# Tuning a minibinder against a short-chain dehydrogenase

The target is a short-chain dehydrogenase from Rhodobacterales, possibly one domain of the full protein.

Target sequence: MAQPAVALGHALAERYRRLGHEVTGTARSGTAELELDVTKPDQFDALAAHVDGKPVDLLICNAGIYPDKGQSLASGFAPETWAASMATNVTGVFLTVQTLMTGLQLAKHPKIAIISSRLGSDELAAGGSYCYRASKAAALNLGRNLAVDLKELEIAVGIYHPGWVRTDMGGEKGEVSVGDSADGLIAEFDRLSLETTGCFRTWDGRDLPF

Starting minibinder, 77 residues: MKDLEELLKKEDVTRRSVLELLREKGIVAFLYEKDGGRYMSFHRAKKRKLTPVKIDDEEAAERLKEIFGRRVRRVEE

Predicted complex (target, then binder):
């Protein structure tokens, strides 16, 4: 279901900790430093308290779900699936950014990285997965508008496709390992600046069309 | 906020230098729109509390408008 996002989050956290950074990971359950379901607004109080007074140099909005994978137009895409997709993939991103605005402003060179998807590209529309595609496209729109507004505070915002990350023992064609995705994304986050704010890029350093 | 008002009167003031001073003082900016106008307000961020910071100097407020394109709003309204 959302296993690629969990694995990617762990790989990013591991790598940043190895580089000497202080990392706060979140998860819906008690498998991370902080429990956070981004669809539950009251859980953001704990996030705010945890980072109170601390600078946030990099915010990675990695939470996401893909509940409509494999569904057909004839029978799938229930309203509940639509609502869940928008709540996590769009509203959750916004609430996370909003909650951390104080910490971001305390950092010297603050950055926000929003993990979206190539599937959210309007230009690259290929059909299917309507809830997921629409929600990831909305995240692109959200990220671009945040980039415009937050440039005034010198906070850079980038939007990223992490690749089709392998989470099972399936074939390797057209797939990227979790480690390669994390390594590529870290390099891309280092490149993010006010000059490139509002970008949509792949883990391997290519521009993607909106 | 005397330091910020003094900085804003300098010829070489930049957006970055203002943001750096705010960061050093633990002050954050909120950007918003109201009644067709674009505004900003400043708050001291301490122990989960946001305490309004007033900018009373008219010259400083005008320099902030030049730098950020926003009018400085009194938080108490």
């Amino acid at each position: 279901m959302a296993q690629p996002a969990v694995a990617l989050g762990h790989a990013l956290a591991e790598r940043y900790r190895r580089l000497g950074h202080e990392v706060t990971g979140t998860a819906r359950s008690g498998t991370a430093e902080l429990e956070l379901d981004v669809t539950k607004p009251d859980q953001f109080d704990a996030l705010a308290a945890h980072v109170d007074g601390k600078p946030v140099d990099l915010l990675i909005c990695n939470a996401g779900i893909y509940p409509d994978k494999g569904q057909s137009l004839a029978s799938g895409f229930a309203p509940e699936t639509w609502a869940a997709s928008m709540a996590t993939n769009v509203t959750g991103v916004f609430l996370t950014v909003q909650t951390l605005m104080t910490g971001l402003q305390l950092a010297k060179h603050p950055k926000i990285a929003i993990i979206s998807s190539r599937l959210g590209s309007d230009e690259l529309a290929a059909g299917g997965s309507y809830c997921y595609r629409a929600s990831k496209a909305a995240a692109l729109n959200l990220g671009r508008n945040l980039a415009v507004d937050l440039k005034e505070l010198e906070i850079a915002v980038g939007i990223y496709h992490p690749g089709w990350v392998r989470t099972d023992m399936g074939g390797e064609k057209g797939e990227v390992s979790v480690g390669d995705s994390a390594d590529g994304l870290i390099a891309e986050f280092d490149r993010l600046s006010l000059e490139t704010t509002g970008c949509f890029r792949t883990w391997d350093g290519r521009d993607l069309p909106f | 906020m005397k330091d910020l008002e003094e900085l804003l009167k300098k010829e070489d003031v930049t957006r970055r230098s203002v943001l750096e001073l705010l960061r050093e003082k633990g002050i954050v900016a909120f950007l918003y729109e109201k009644d067709g106008g674009r505004y900003m307000s400043f708050h001291r961020a301490k122990k989960r509390k946001l305490t309004p910071v007033k900018i009373d100097d008219e010259e400083a407020a005008e320099r902030l408008k030049e730098i950020f394109g926003r009018r400085v709003r009194r938080v108490e309204e």

The site has an acidic stretch around target E152 and E154, with hydrophobic L153 between them. It also takes in a largely uncharged patch from T102 to K108 and an edge formed by A48, A49, D52 and G53. All structures and binding effects here are computed, not measured, and may be mistaken.

Each step makes swaps in the baseline, the best binder so far.

## Step 1: R15H/L31T

Binder R15, on helix 2, hydrogen-bonds to the backbone of target E152 and lies against E152 and E154. Binder L31, on strand 1, covers target E152 and L153. Against the baseline, the pair computes as strongly negative for binding.

The variant has no reliable placement on the target. Both new side chains are shorter and may fall short of their partners, though their effects can't be separated.

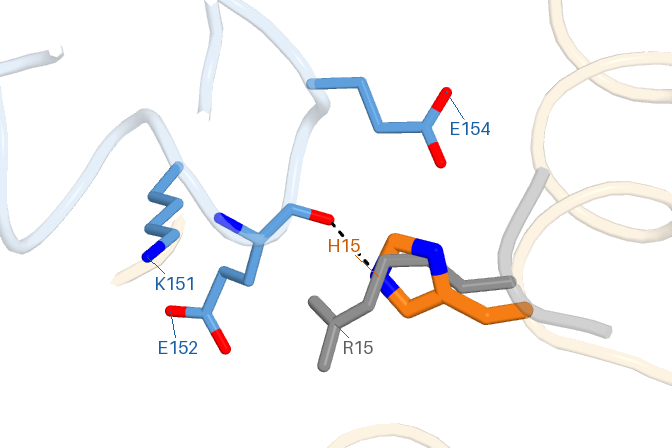
R15H near target K151, E152 and E154, with the old side chain gray, the new one orange and target residues blue. Here and below, any dashes link polar atoms that lie close in one sampled model; some don't hold up in repeat predictions, and the text doesn't count them.

## Step 2: R15K/R16D/K47L/F68L

Binder R15 holds the target E152 backbone, and its neighbor R16 forms a salt bridge with target E154. Binder K47, in a loop, and F68, on helix 3, graze target D52 and E152 respectively. It would seem that these swaps leave predicted affinity far lower.

No dependable complex emerges. R16D puts a carboxylate beside an acidic surface, so repulsion is plausible, but it is not tested alone.

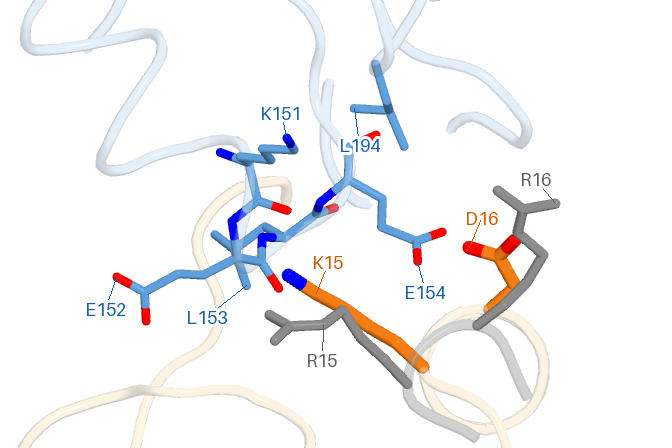
R15K and R16D, overlaid on the earlier complex, with target K151, E152, L153, E154 and L194.

## Step 3: R16A/L19Y/L31M/R48L

Binder R16 pairs with target E154, while binder L19, on helix 2, and L31 both rest on target L153. The binder's loop residue R48 lies over target A49 and D52, with a backbone hydrogen bond to D52. This variant is expected to bind much worse.

Its position is too uncertain to read contacts from. Perhaps tyrosine and methionine fit around target L153 less neatly than the leucines.

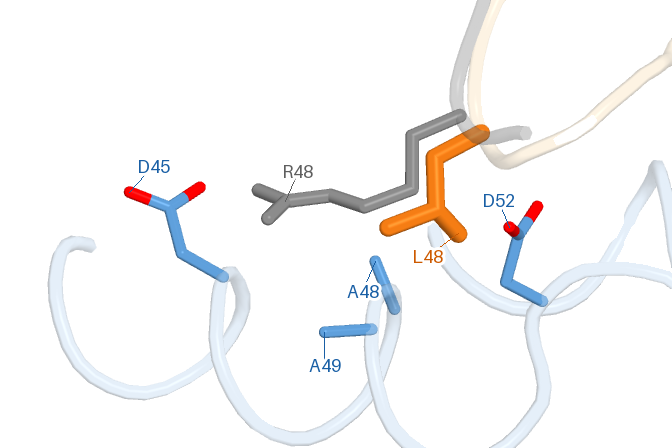
R48L, overlaid on the earlier complex, with target D45, A48, A49 and D52.

## Step 4: K47G

The binder's loop lysine only brushes target D52. The predicted consequence of K47G for complex formation is a gain, and it becomes the baseline.

Glycine lightly touches target D52 and G53, and binder R16 now leans on its salt-bridge partner, target E154. These small changes hardly explain the gain. Glycine's backbone freedom may let the loop settle more comfortably.

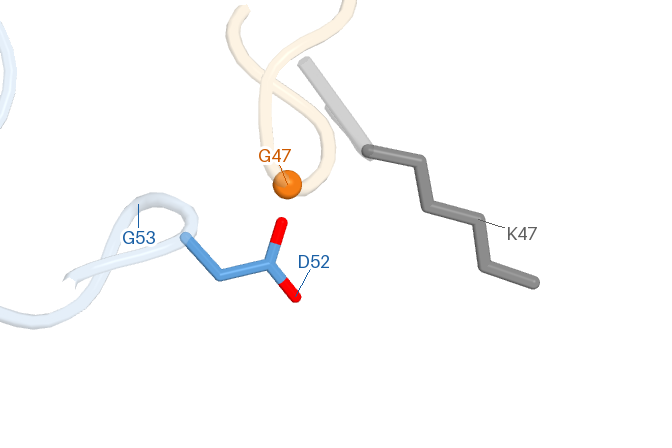
K47G beside target D52 and G53.

## Step 5: R23H/G47K/R48Q/R70Y

Binder R23, on helix 2, stretches across target L106, A107 and K108. In the binder's loops, G47 skims target D52 and G53, R48 contacts target A48, A49 and D52, and R70 forms a salt bridge with target E152. The combination is predicted to impair binding severely.

No clear binding mode remains. Restoring lysine undoes the previous step, histidine lacks arginine's reach, and tyrosine cannot keep a salt bridge, so several losses may add up.

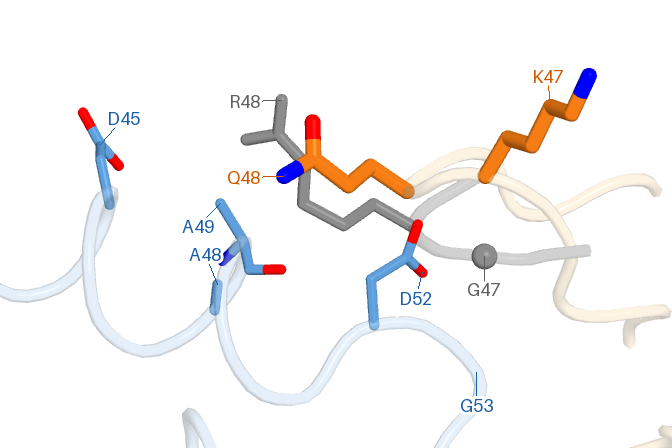
R48Q and G47K with target D45, A48, A49, D52 and G53.

## Step 6: R23Y/G47N

Again the binder's R23 starts on target L106 to K108, and its G47 beside target D52 and G53. Relative to the baseline, the computed effect on binding is sharply negative.

The binder cannot be placed with confidence. A rigid ring may follow this surface less well than arginine, or the loop may miss its glycine.

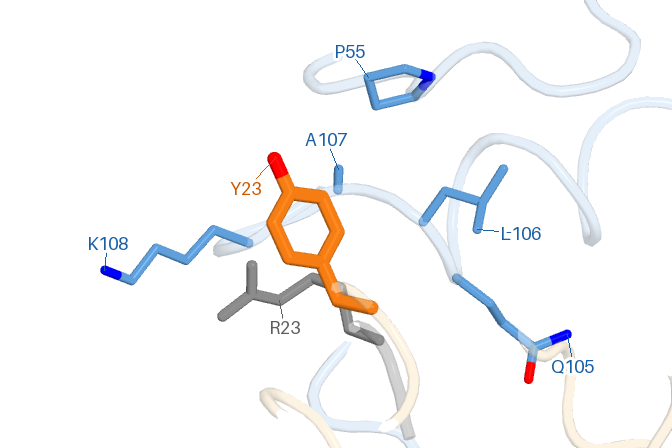
R23Y with target P55, Q105, L106, A107 and K108.

## Step 7: R16G/R48Y

Binder R16 lies against target E154 and pairs with its charge. Binder R48 covers target A48 and A49 and has the backbone hydrogen bond to D52. The swaps seem to leave predicted affinity about where it was, and the baseline stays.

Glycine scarcely reaches target E154, while tyrosine keeps the backbone bond and spreads over target A48, A49 and D52. Either the salt bridge is dispensable or the ring makes up for it.

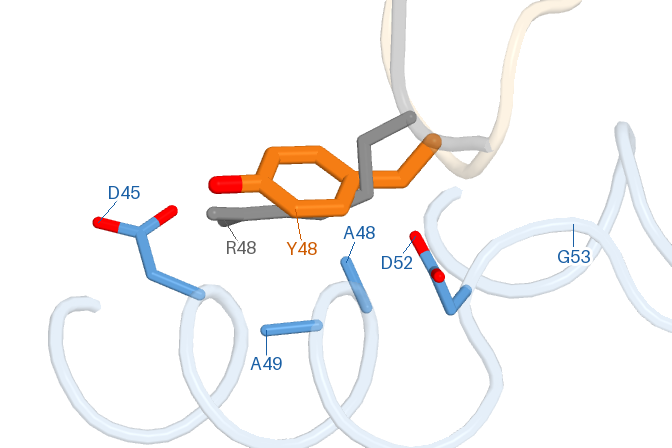
R48Y with target D45, A48, A49, D52 and G53.

## Step 8: A29I/R48N

Binder A29, on strand 1, makes a backbone hydrogen bond to target Q105, and binder R48 still contacts target A48, A49 and D52. The variant binds better in the prediction, and both swaps are carried forward.

Isoleucine keeps its backbone bond and reaches target L153. Asparagine keeps its own and rests on target D52 instead of the alanines. Burying more of L153 under a branched hydrocarbon is an attractive explanation, though either swap could be responsible.

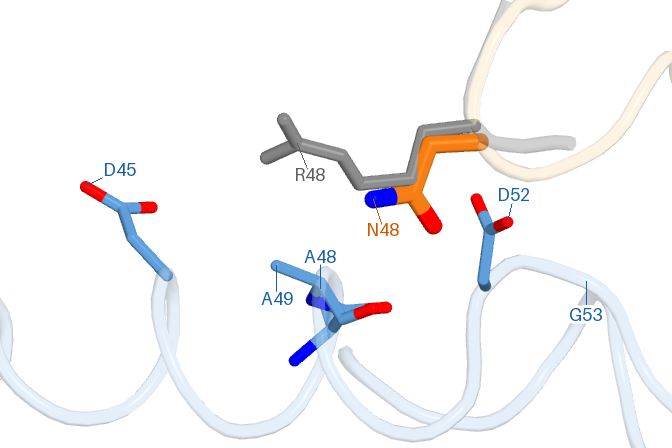
R48N with target D45, A48, A49, D52 and G53.

## Step 9: L19V/R23E

On binder helix 2, L19 sits against target L153 and E154, and R23 against target L106 to K108. The modelled consequence for complex formation is a large loss.

There is no trustworthy arrangement to inspect. Shortening both side chains may loosen the helix's fit, and the charge reversal makes the binder less complementary to a mostly acidic site.

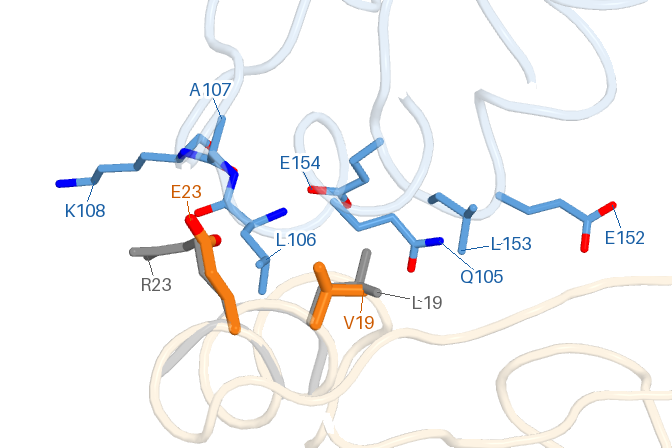
R23E and L19V, overlaid on the earlier complex, with target Q105 to K108 and E152 to E154.

## Step 10: R23E/R70H

Binder R23 spans target L106 to K108, and binder R70 pairs with target E152. These swaps are expected to impair binding greatly.

Glutamate keeps contact with target L106 and even forms a salt bridge with K108. Histidine, however, hardly meets target E152, and binder R15 loses its hydrogen bond there. The new ion pair apparently cannot pay for reduced packing and a looser hold on E152.

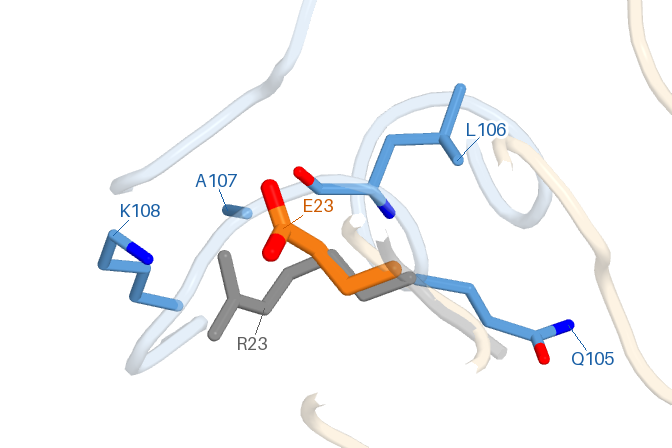
R23E with target Q105, L106, A107 and K108.

## Step 11: L19V/L31A

These binder leucines share target L153, with L19 also touching target E154 and L31 touching target E152. Computed against the baseline, the pair is negative for binding.

Neither smaller residue holds target L153: valine keeps only E154, and alanine just grazes E152. Binder R15 again loses its hydrogen bond. Binder R23 gains contact with target P110 and hydrogen bonds to the backbones of K108 and E154, but these seem a poor exchange for the hydrophobic packing.

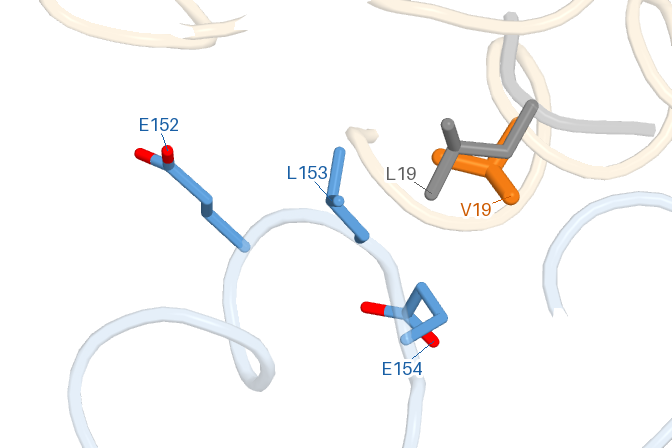
L19V with target E152, L153 and E154.

## Step 12: R38L/L50I

Binder R38, on strand 2, forms a salt bridge with target E152, and binder L50, on strand 3, has marginal contact with target T102. The swaps appear to leave computed affinity much lower.

The complex is poorly defined. Leucine cannot pair with glutamate, which makes R38L the likelier cause, although a contribution from L50I is not excluded.

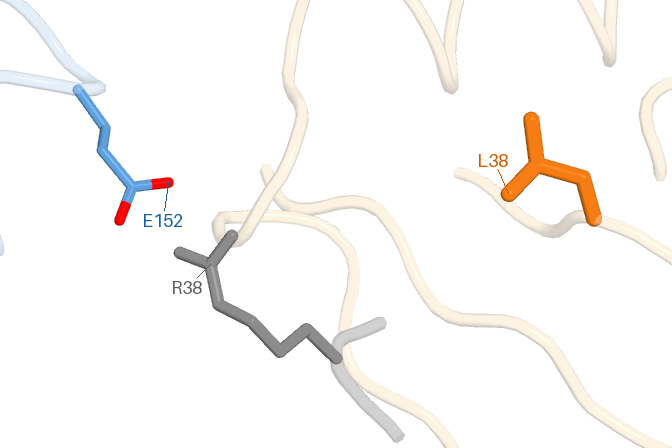
R38L, overlaid on the earlier complex, with target E152.

## Step 13: S17D

Binder S17 is on helix 2 and makes no lasting contact with the target. The S17D variant is predicted to bind about equally well, and it is not kept.

Aspartate finds no steady partner either. An added negative charge seems tolerable when it stays out of the interface.

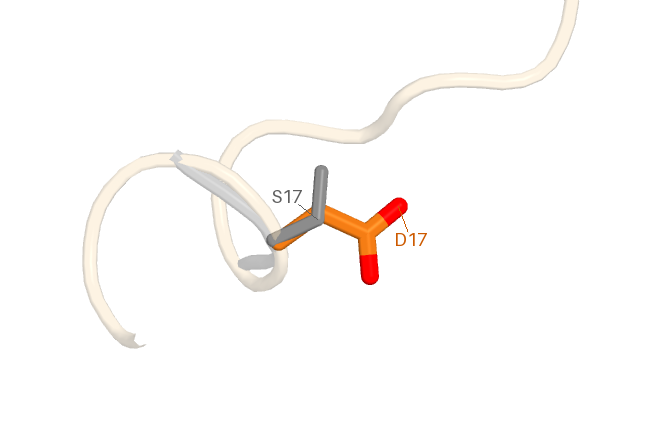
S17D, with no target residue near enough to draw.

## Step 14: R15K/G26L/I27L/A45R

Binder R15 hydrogen-bonds to the target E152 backbone. The binder's G26 (loop), I27 (strand 1) and A45 (strand 2) all skirt target L106, and A45 also brushes target T102. For complex formation, the prediction is a heavy loss.

No convincing interface is left to explain it. Putting leucine and arginine where glycine and alanine stood might crowd target L106 or disturb the binder's fold.

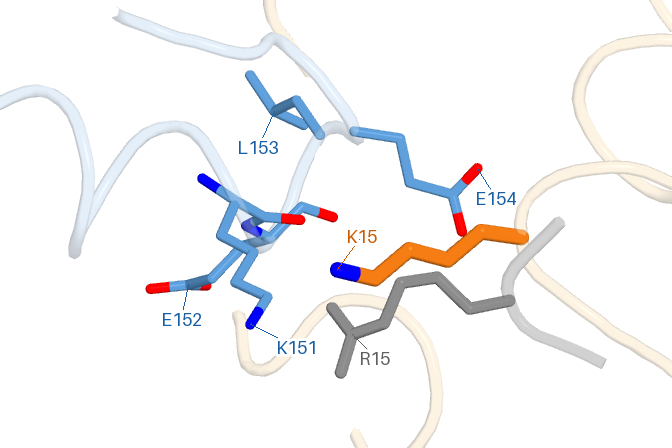
R15K, overlaid on the earlier complex, with target K151 to E154.

## Step 15: R23K/R38Y/N48V/F68I

Binder R23 lies along target L106 to K108, and binder N48 holds target D52. Target E152 has a salt bridge with binder R38 and a glancing contact with binder F68. Together, the swaps are predicted to damage binding badly.

The binder's placement becomes uncertain. As in step 12, the charge at binder position 38 is gone, which suggests a shared cause without isolating it.

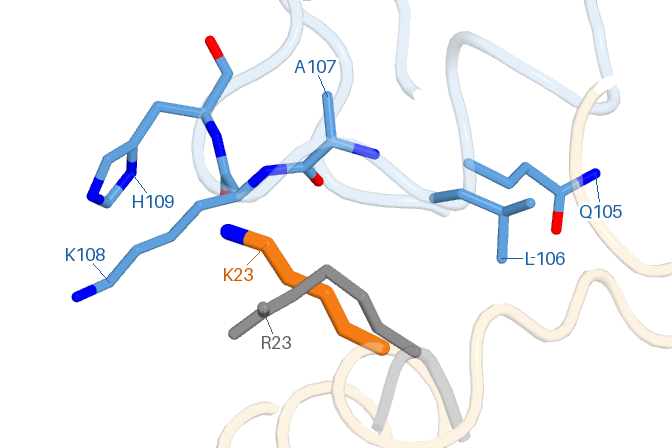
R23K, overlaid on the earlier complex, with target Q105 to H109.

## Step 16: R15K/G26R/F30K/Y32Q

Binder R15 rests on target E152 and bonds to its backbone, while binder G26 just reaches target L106. Binder F30 and Y32, on strand 1, have no persistent target contact. Against the baseline, the set computes as positive for binding, and all four swaps are kept.

Lysine preserves the hydrogen bond and lies against target E152 and E154. The new arginine rests on target L106 and hydrogen-bonds to the G53 backbone. Binder K30 and Q32 stay out of contact, and binder L31 lets go of target E152.

The gain may come from binder R26's contacts, from extra positive charge near an acidic site, or both. R15K is evidently tolerated here, which points toward its companions in steps 2 and 14.

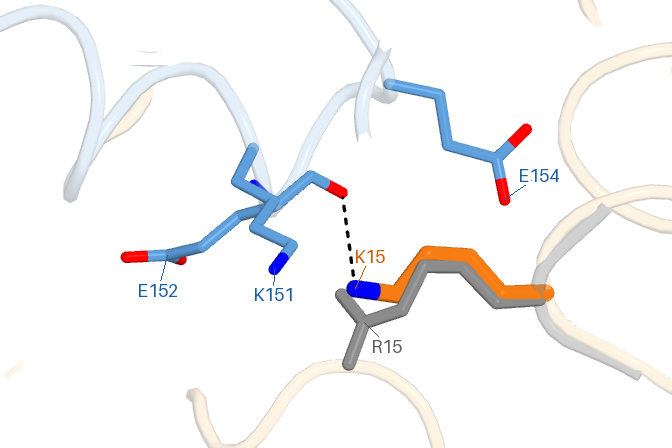
R15K with target K151, E152 and E154.

## Step 17: E59A

Binder E59, on helix 3, has no stable contact with the target. It would seem that E59A leaves predicted affinity essentially unchanged, so the baseline stands.

Alanine does not engage the target either, and this charge is probably too remote to matter.

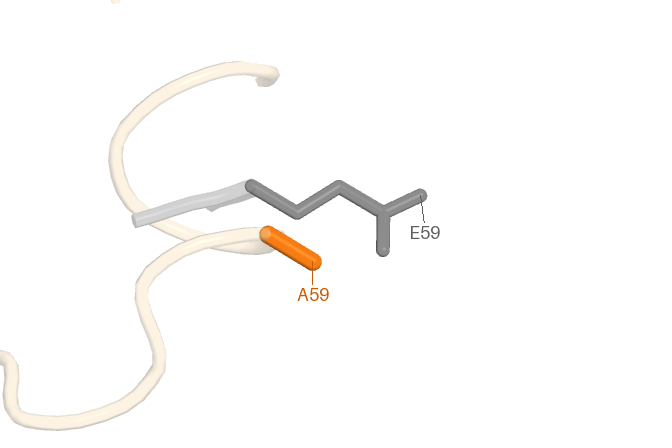
E59A, with no target residue close enough to show.

## The best design and what the target wants

The best design comes from step 16 and carries R15K/G26R/A29I/F30K/Y32Q/K47G/R48N. It is predicted to bind far better than the start, with a confidently modelled interface.

Final sequence: MKDLEELLKKEDVTKRSVLELLREKRIVIKLQEKDGGRYMSFHRAKGNKLTPVKIDDEEAAERLKEIFGRRVRRVEE

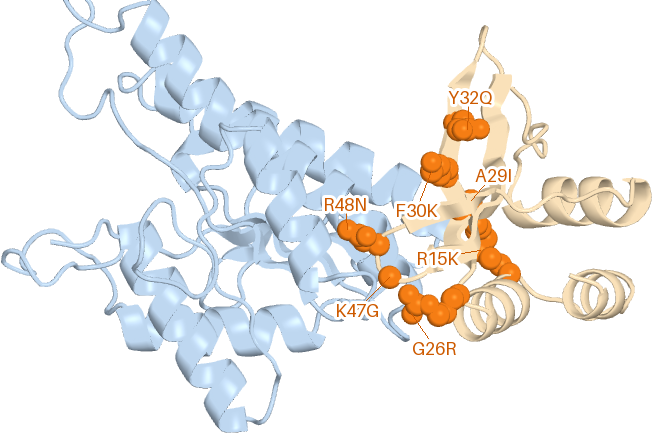
The final complex, with the target pale blue, the binder pale orange and side chains that differ from the start as orange spheres.

The predictions favor long, positive side chains around target E152: arginines at binder positions 38 and 70 for salt bridges, and lysine or arginine at 15 to reach its backbone. Binder R16 pairs with target E154 but looks more negotiable. Target L153 is best covered by full-sized aliphatic residues, here binder L19, I29 and L31.

Around target L106, the favored binder has arginines at 23 and 26, whose long stems supply packing, and valine at 28, which also meets target T102 and Q105. Backbone hydrogen bonds from binder positions 29 and 48 to target Q105 and D52 survive some changes of side chain, and glycine is preferred to lysine at binder position 47.

The predictions argue against removing the charges facing target E152, trimming the leucines over target L153, placing an acid at binder position 16, or replacing binder R23. Each warning rests on combined swaps, so the overall pattern is firmer than the case for any one residue.